# Changing a nanobody against NusB

A phenylalanine on a helix of N utilization substance protein B (NusB), a bacterial transcription antitermination factor, sat at the centre of the modelled binding site. It belonged to a hydrophobic patch bordered by acidic side chains.

The target sequence was: MLNTSFLAEQDVKDVDVLYFRELLAGVATNTAYLDGLMKPYLSRLLEELGQVEKAVLRIALYELSKRSDVPYKVAINEAIELAKSFGAEDSHKFVNGVLDKAAPVIRPNKK

The starting nanobody was: EVQLVESGGGLVQPGGSLTLSCAASGFDFEDYYMAWYRQAPGKKRELVAYISYSGRTNYMDSVKGRFTISRDNAKNSVYLQMNSLRAEDTAVYYCAKVSFWALVLGLPNLIYWGQGTLVTVSS

A model of the two together, with the target as the first chain:
């Protein structure tokens, strides 16, 4: 169980719960596509990525490619926050480096 | 570094009103969900209200219709207007910078907290 011992169960609006569920489903059913979006910018093989780095990149790339309603900076910043919280000490730098290269290709207007 | 400074707490009688303010710095304020949490003695800290980066709001059931969360991106500030206050609203109120993931998964590691401001509702 995540560190929730001091937090009460949170009341989350239905639209945010549905969005969360769509992210999980969208990533799960689009892994090959999402991995293809990041692959040109990886400094190592895809299978050599940590599980957190891989998951975080897939989520961000899904938002950037499939969710035009999510602002460019929001998708990137959320990925960096996840990497800082769950990744290794330098995971957020790696994630940011990959997204700096992939994101402008997916969204040239950076919106 | 992320800094969140709450103000506006105090002693108020039941039925009264208070406005809490939170000045934020150290991050791109407009890109994040912001929230108010509260913690009464001996209780777990609970989400009171949140506001998305686009201004969409949500409230815990017990405060709906009485509390209003708002944000001012030009001032990097978030507010909680509390009306019709009840004794059960007595708590330390915390402003929070919240990632979407912290919100939906209840992940304290993704929540950045202020020091809190005390609200006491008492005769």
């Amino acid at each position: 169980m995540l560190n929730t011992s001091f937090l009460a169960e949170q009341d989350v609006k239905d639209v945010d719960v549905l969005y969360f569920r769509e992210l999980l489903a969208g990533v799960a059913t689009n892994t090959a596509y999402l991995d293809g979006l990041m692959k040109p910018y990886l400094s190592r093989l895809l299978e050599e990525l940590g599980q957190v780095e891989k998951a975080v990149l897939r989520i961000a790339l899904y938002e950037l490619s499939k969710r035009s309603d999510v602002p460019y900076k929001v998708a990137i910043n959320e990925a960096i926050e996840l990497a800082k919280s769950f990744g290794a000490e330098d995971s957020h730098k790696f994630v940011n480096g990959v997204l700096d290269k992939a994101a402008p290709v997916i969204r040239p207007n950076k919106k | 570094e992320v800094q969140l400074v709450e103000s506006g707490g105090g002693l108020v009688q039941p039925g009264g009103s208070l406005t809490l303010s939170c000045a934020a710095s150290g991050f791109d304020f407009e890109d994040y969900y912001m929230a108010w949490y509260r913690q009464a003695p001996g209780k777990k800290r609970e989400l009171v209200a949140y506001i998305s980066y686009s201004g969409r709001t949500n409230y815990m059931d017990s405060v709906k219709g009485r509390f209003t969360i708002s944000r001012d991106n030009a001032k990097n500030s978030v507010y909680l207007q509390m009306n019709s206050l009840r004794a059960e609203d007595t708590a330390v109120y915390y402003c929070a910078k919240v990632s979407f993931w912290a919100l939906v998964l209840g992940l304290p590691n993704l929540i950045y907290w202020g020091q809190g401001t005390l609200v006491t509702v008492s005769s």

The structures and all effects on binding came from prediction, so they are plausible estimates rather than measurements. Residues were numbered sequentially along each chain, not by an antibody scheme. Each round was built on and compared with the best design so far, called the reference.

Round 1. Threonine in place of Val104, in CDR3, ranked far worse. Valine had rested against the target's Phe20. Threonine still did, and also reached target Val15, but the pose shifted. Since the two side chains are similar in shape, the likely cost was a hydroxyl in a hydrophobic setting.

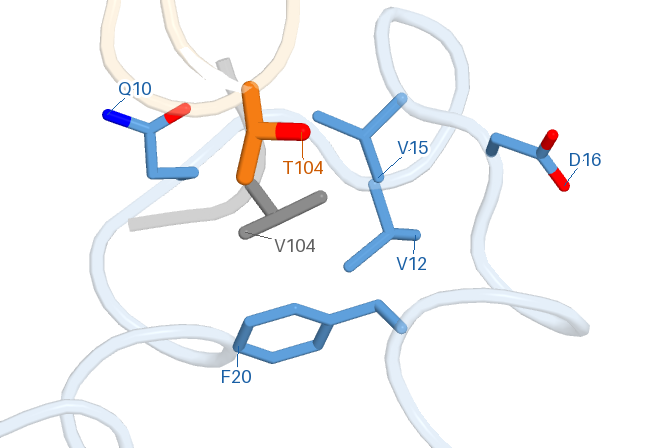
Threonine (orange) in place of Val104 (gray), with target residues in blue, including Val15, Asp16 and Phe20. Each close-up shows one of several predicted models, with close polar atoms joined by dashes; the discussion ignores those that don't recur across predictions.

Round 2. With leucine in place of Asn58 and threonine in place of Leu103, computed binding went down sharply. In CDR2, Asn58 had hydrogen-bonded to the backbone of target Asp11 and touched Lys13, while in CDR3 the backbone of Leu103 had bonded to target Gln10. The variant could not be placed reliably. Leucine cannot make asparagine's side-chain bond, but either change could have been responsible.

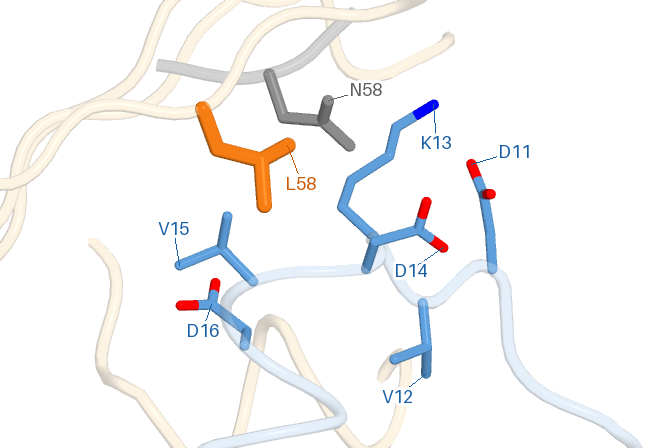
Leucine in place of Asn58, beside the target stretch from Asp11 to Asp16.

Round 3. Phenylalanine in place of Tyr53 and glutamine in place of Leu103 made a much poorer predicted binder. Tyr53, in CDR2, had lain against target Pro71 and Val74, and again no dependable pose emerged. This pair and the previous one both made position 103 polar, which suggested a role for its leucine without isolating it.

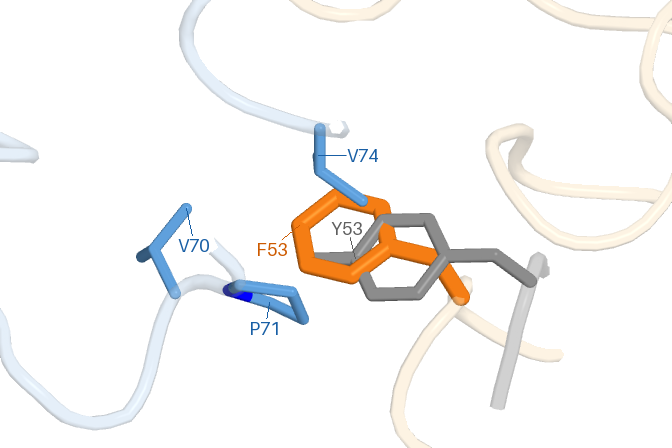
Phenylalanine in place of Tyr53, with target Val70, Pro71 and Val74.

Round 4. Phenylalanine in place of Asp28, together with leucine in place of Val104, reduced predicted binding. In CDR1, Asp28 and Asp31 had both formed salt bridges with target Lys73. Both bridges disappeared, and the new ring found no lasting partner. Leu104 kept the contact with target Phe20, but its neighbour Leu105 lost it. Lost charge pairing and crowding were both plausible causes.

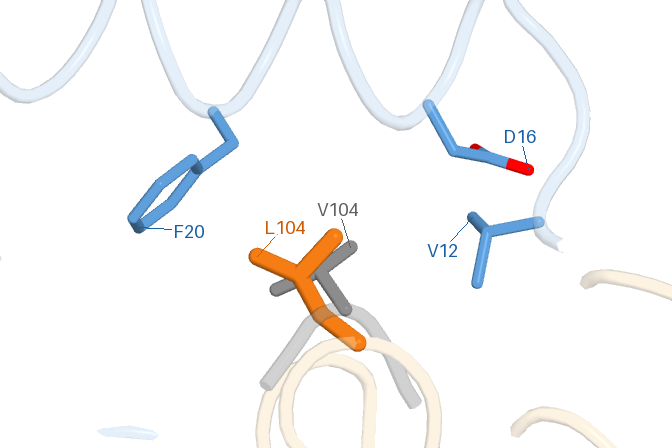
Leucine in place of Val104, with target Val12, Asp16 and Phe20.

Round 5. Asparagine in place of Tyr50 was predicted to be strongly deleterious. This CDR2 tyrosine had pressed against target Val12 and Asp16, hydrogen-bonding to Asp16 and the Lys13 backbone. Without it, the nanobody's placement became uncertain. Asparagine can also donate hydrogen bonds, but it probably lacked the reach and surface of the ring.

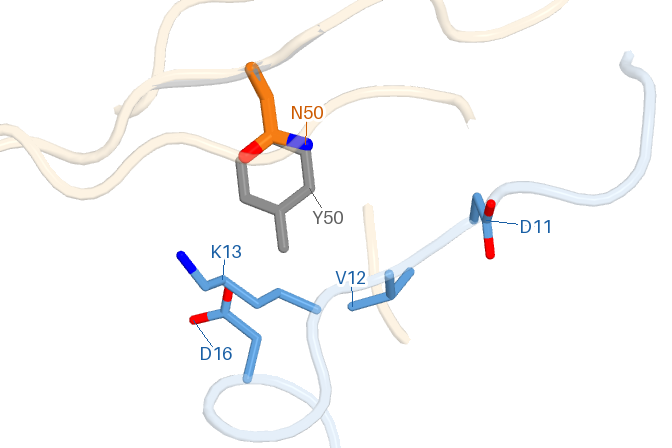
Asparagine in place of Tyr50, laid onto the earlier design's pose, with target Val12, Lys13 and Asp16.

Round 6. Serine in place of Tyr32 and serine in place of Asn109 left predicted binding essentially unchanged. The CDR1 tyrosine's hydrogen bond to target Glu81 went, as did the salt bridges of binder Asp28 and Lys97, while binder Tyr112 settled against Glu81, perhaps compensating. Position 109, in CDR3, only grazed target Ser85 either way. The starting design remained the reference.

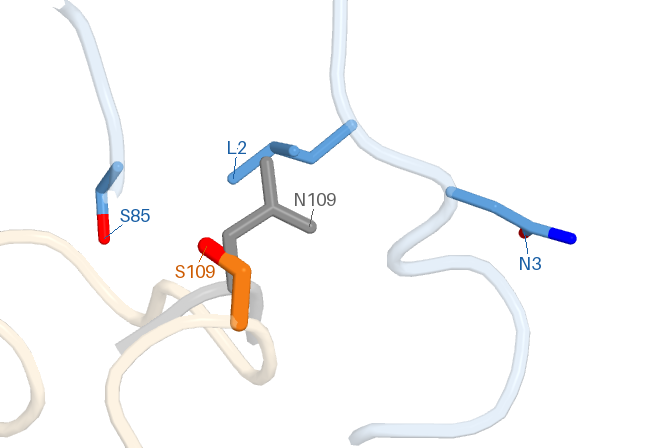
Serine in place of Asn109, with target Leu2, Asn3 and Ser85.

Round 7. Proline in place of Gly106 ranked better and was carried forward. The glycine had brushed target Thr4, Leu7 and Gln10, whereas proline made no persistent contact. The pose shifted: binder Ser99 gained a hydrogen bond to target Glu78, binder Tyr32 met target Asn77, and framework Tyr37 left target Leu7 and Gln10. Proline restricts the backbone, so it may have helped by shaping CDR3.

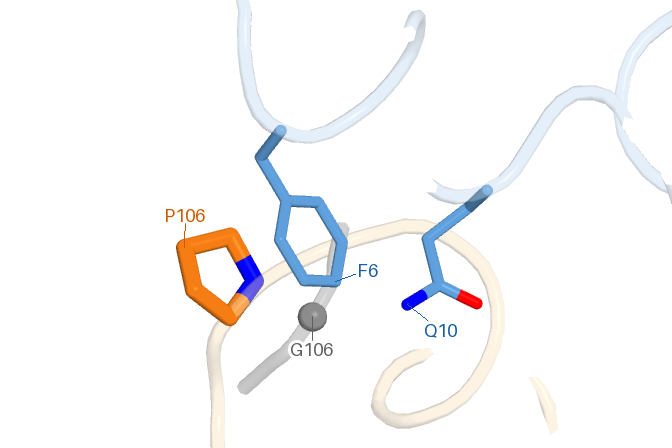
Proline in place of Gly106, with target Phe6 and Gln10.

Round 8. Isoleucine in place of Val98, with serine in place of Asn109, was predicted to be neutral, and neither was kept. Position 98 in CDR3 had no stable target contact before or after, and Ser109 only skimmed target Ser85 and Phe86. Apparently little was at stake in either exchange.

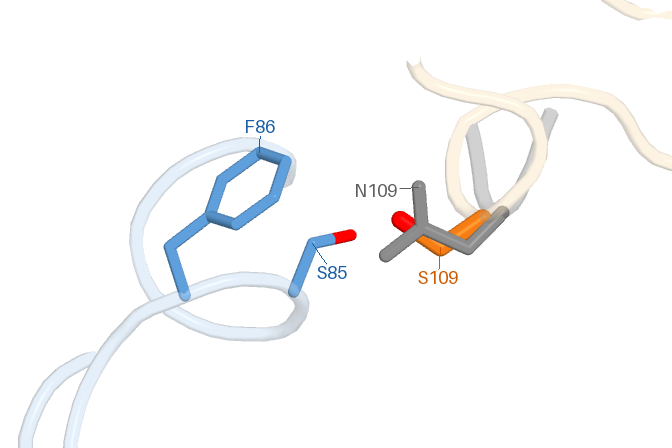
Serine in place of Asn109, with target Ser85 and Phe86.

Round 9. With tryptophan in place of Tyr50 and glutamate in place of Asn109, predicted binding was greatly reduced. Tryptophan still touched target Asp16, but hydrogen-bonded to the backbone of Asp14 instead. Glu109 bonded to target Ser85, and the shifted pose brought binder Arg56 near the similarly charged target Arg67. The new bonds seemingly did not repay the rearrangement, though neither change could be blamed alone.

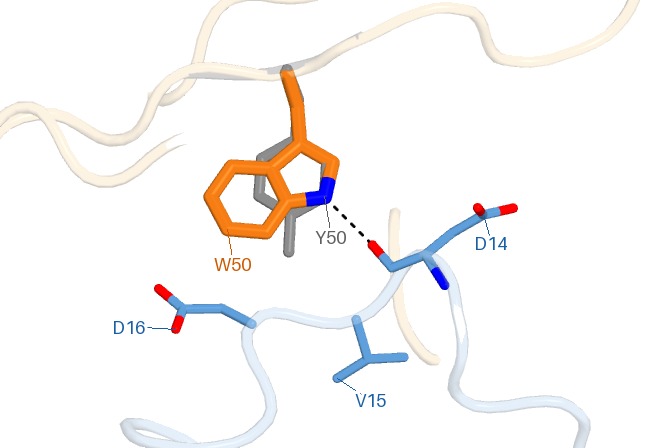
Tryptophan in place of Tyr50, with the old binder laid onto the new pose beside target Asp14, Val15 and Asp16.

Round 10. Phenylalanine in place of Ser99 and serine in place of Asn109 ranked far worse. Ser99 had hydrogen-bonded to target Glu78, and the variant had no trustworthy pose. Because Ser109 had appeared in two neutral pairs, suspicion fell on the phenylalanine, a bulky group with no hydrogen bond to offer a carboxylate.

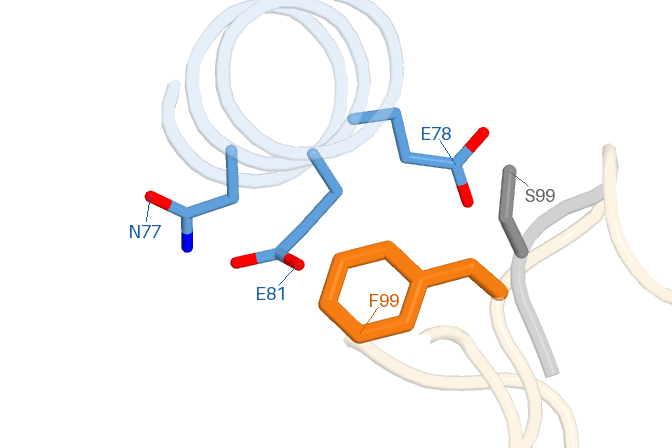
Phenylalanine in place of Ser99, with target Asn77, Glu78 and Glu81.

Round 11. With phenylalanine in place of Tyr112, computed binding stayed about level, and the reference stood. Removing the hydroxyl removed this CDR3 residue's hydrogen bond to target Glu81. That bond presumably added little, as often happens where water can substitute.

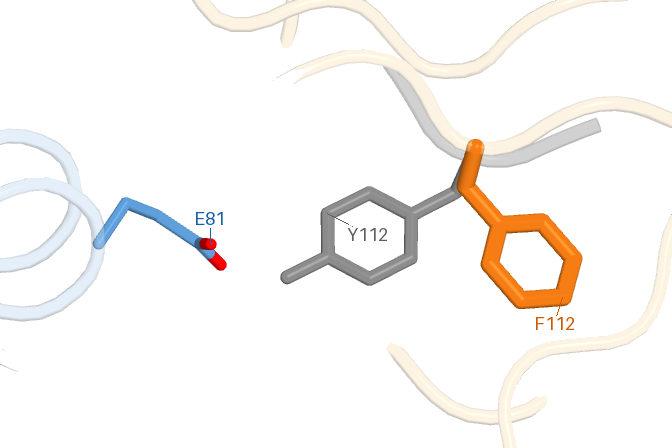
Phenylalanine in place of Tyr112, with target Glu81.

Round 12. Lysine in place of Arg56 gave a poorer predicted binder. The CDR2 arginine had formed a salt bridge with target Asp16, while lysine held no consistent contact. Binder Asp61 also came near target Asp11, another acid. Positive charge alone seemed insufficient, perhaps because the bridge needed arginine's longer reach and forked tip.

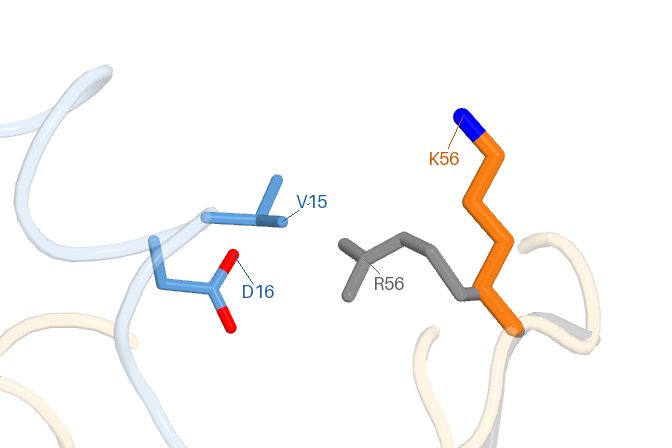
Lysine in place of Arg56, with target Val15 and Asp16.

Round 13. Valine in place of Pro106 sent computed binding steeply down. Unlike proline, valine lay against target Thr4 and Gln10, but the pose moved and binder Tyr32 no longer leaned on target Glu81. This supported the idea that loop shape mattered more here than direct contact.

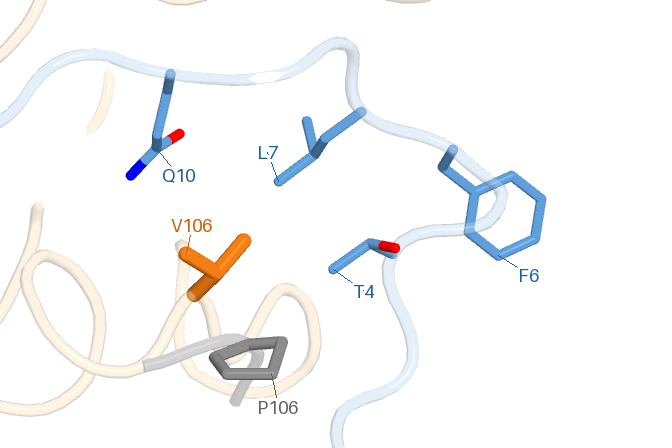
Valine in place of Pro106, with target Thr4, Phe6, Leu7 and Gln10.

Round 14. Tyrosine in place of Asp31 and phenylalanine in place of Trp101 improved predicted binding, and both entered the reference. In CDR1, Tyr31 stayed against target Lys73 and Val74 but gave up aspartate's hydrogen bond to Asn77. In CDR3, Phe101 retained target Phe20, Leu23 and Leu82 but no longer reached Ile59. Either ring may have fitted more comfortably, but the contacts did not explain the gain.

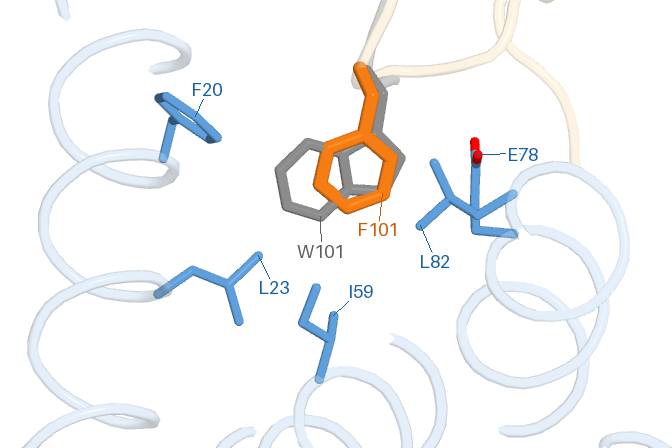
Phenylalanine in place of Trp101, with target Phe20, Leu23, Ile59 and Leu82.

Round 15. Serine in place of Tyr32 was predicted to be beneficial and was kept. The tyrosine's contacts with target Asn77 and Glu81 vanished, along with the salt bridge from binder Lys97 to Glu81. In exchange, binder Asp28 bonded to Asn77, binder Tyr31 reached target Pro71, and binder Tyr112 rested on Glu81. The same change had been part of a neutral pair in round 6, so its value probably depended on context, perhaps by making room for Tyr31.

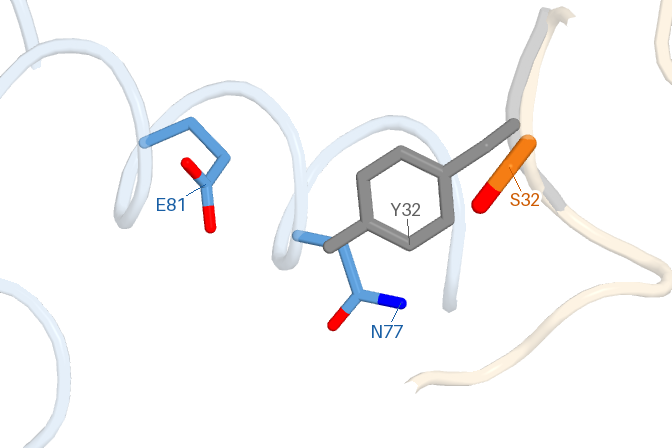
Serine in place of Tyr32, with target Asn77 and Glu81.

Round 16. Lysine in place of Arg56 and proline in place of Phe100 produced a far poorer predicted binder. In CDR3, Phe100 had contacted target Asp16, Tyr19 and Phe20, with its backbone hydrogen-bonded to Glu78. No reliable pose remained. Lys56 alone had cost less in round 12, so proline, lacking both an aromatic ring and a backbone NH, probably added to the damage.

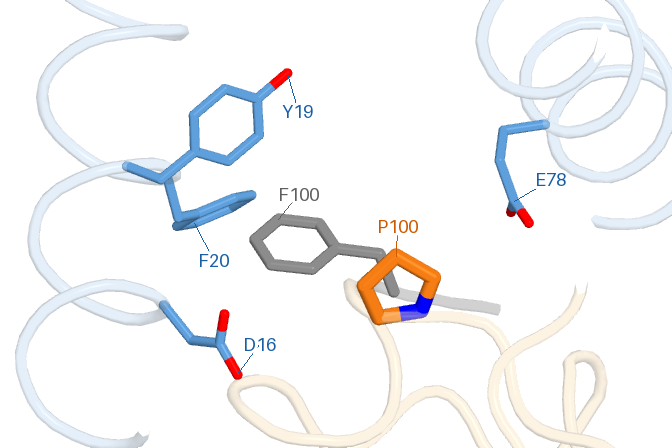
Proline in place of Phe100, with target Asp16, Tyr19, Phe20 and Glu78.

Round 17. Asparagine in place of Leu107 ranked worse. Both side chains lay against target Phe86 from CDR3, but a polar amide was presumably a poorer partner for that ring than leucine's hydrocarbon.

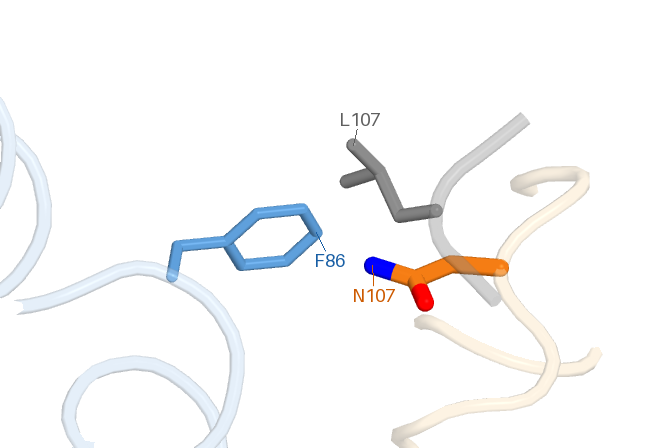
Asparagine in place of Leu107, with target Phe86.

The best design came from round 15 and ranked far better than the start, with a confidently predicted interface. It carried tyrosine in place of Asp31, serine in place of Tyr32, phenylalanine in place of Trp101 and proline in place of Gly106.

Its sequence was: EVQLVESGGGLVQPGGSLTLSCAASGFDFEYSYMAWYRQAPGKKRELVAYISYSGRTNYMDSVKGRFTISRDNAKNSVYLQMNSLRAEDTAVYYCAKVSFFALVLPLPNLIYWGQGTLVTVSS

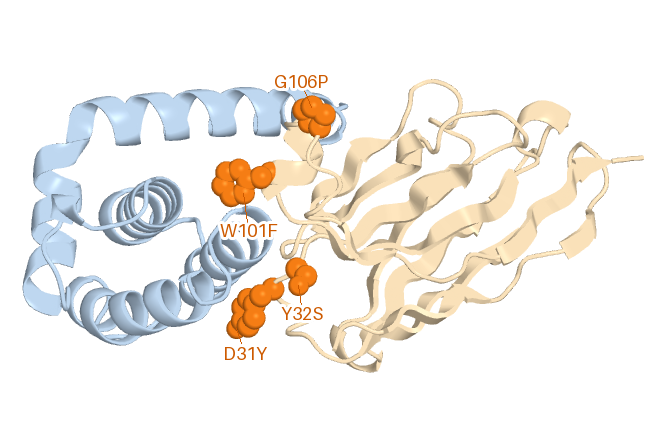
The whole final complex, with the target pale blue, the binder pale orange and the side chains that differ from the start as orange spheres.

The predictions favored a hydrophobic CDR3 over the target's hydrophobic patch. Binder Phe100, Phe101, Val104 and Leu105 gathered around target Phe20, while binder Leu107 and Leu110 covered target Phe86. At the acidic border, they favored particular hydrogen-bond donors: binder Tyr50 and Arg56 for target Asp16, and the small Ser99 for target Glu78. Binder Tyr31 and Tyr53 supplied aromatic surfaces for target Pro71 and Val74. Proline at binder position 106 and, alongside Tyr31, serine at 32 were preferred without any lasting contact of their own.

The changes to avoid, by these predictions, were polar side chains at binder positions 104 and 107, lysine at 56, valine at 106 and the loss of Tyr50. Paired changes also cast doubt on bulk at 99, proline at 100 and polarity at 103. Suitable chemistry and loop shape appeared to matter more than simply adding contacts.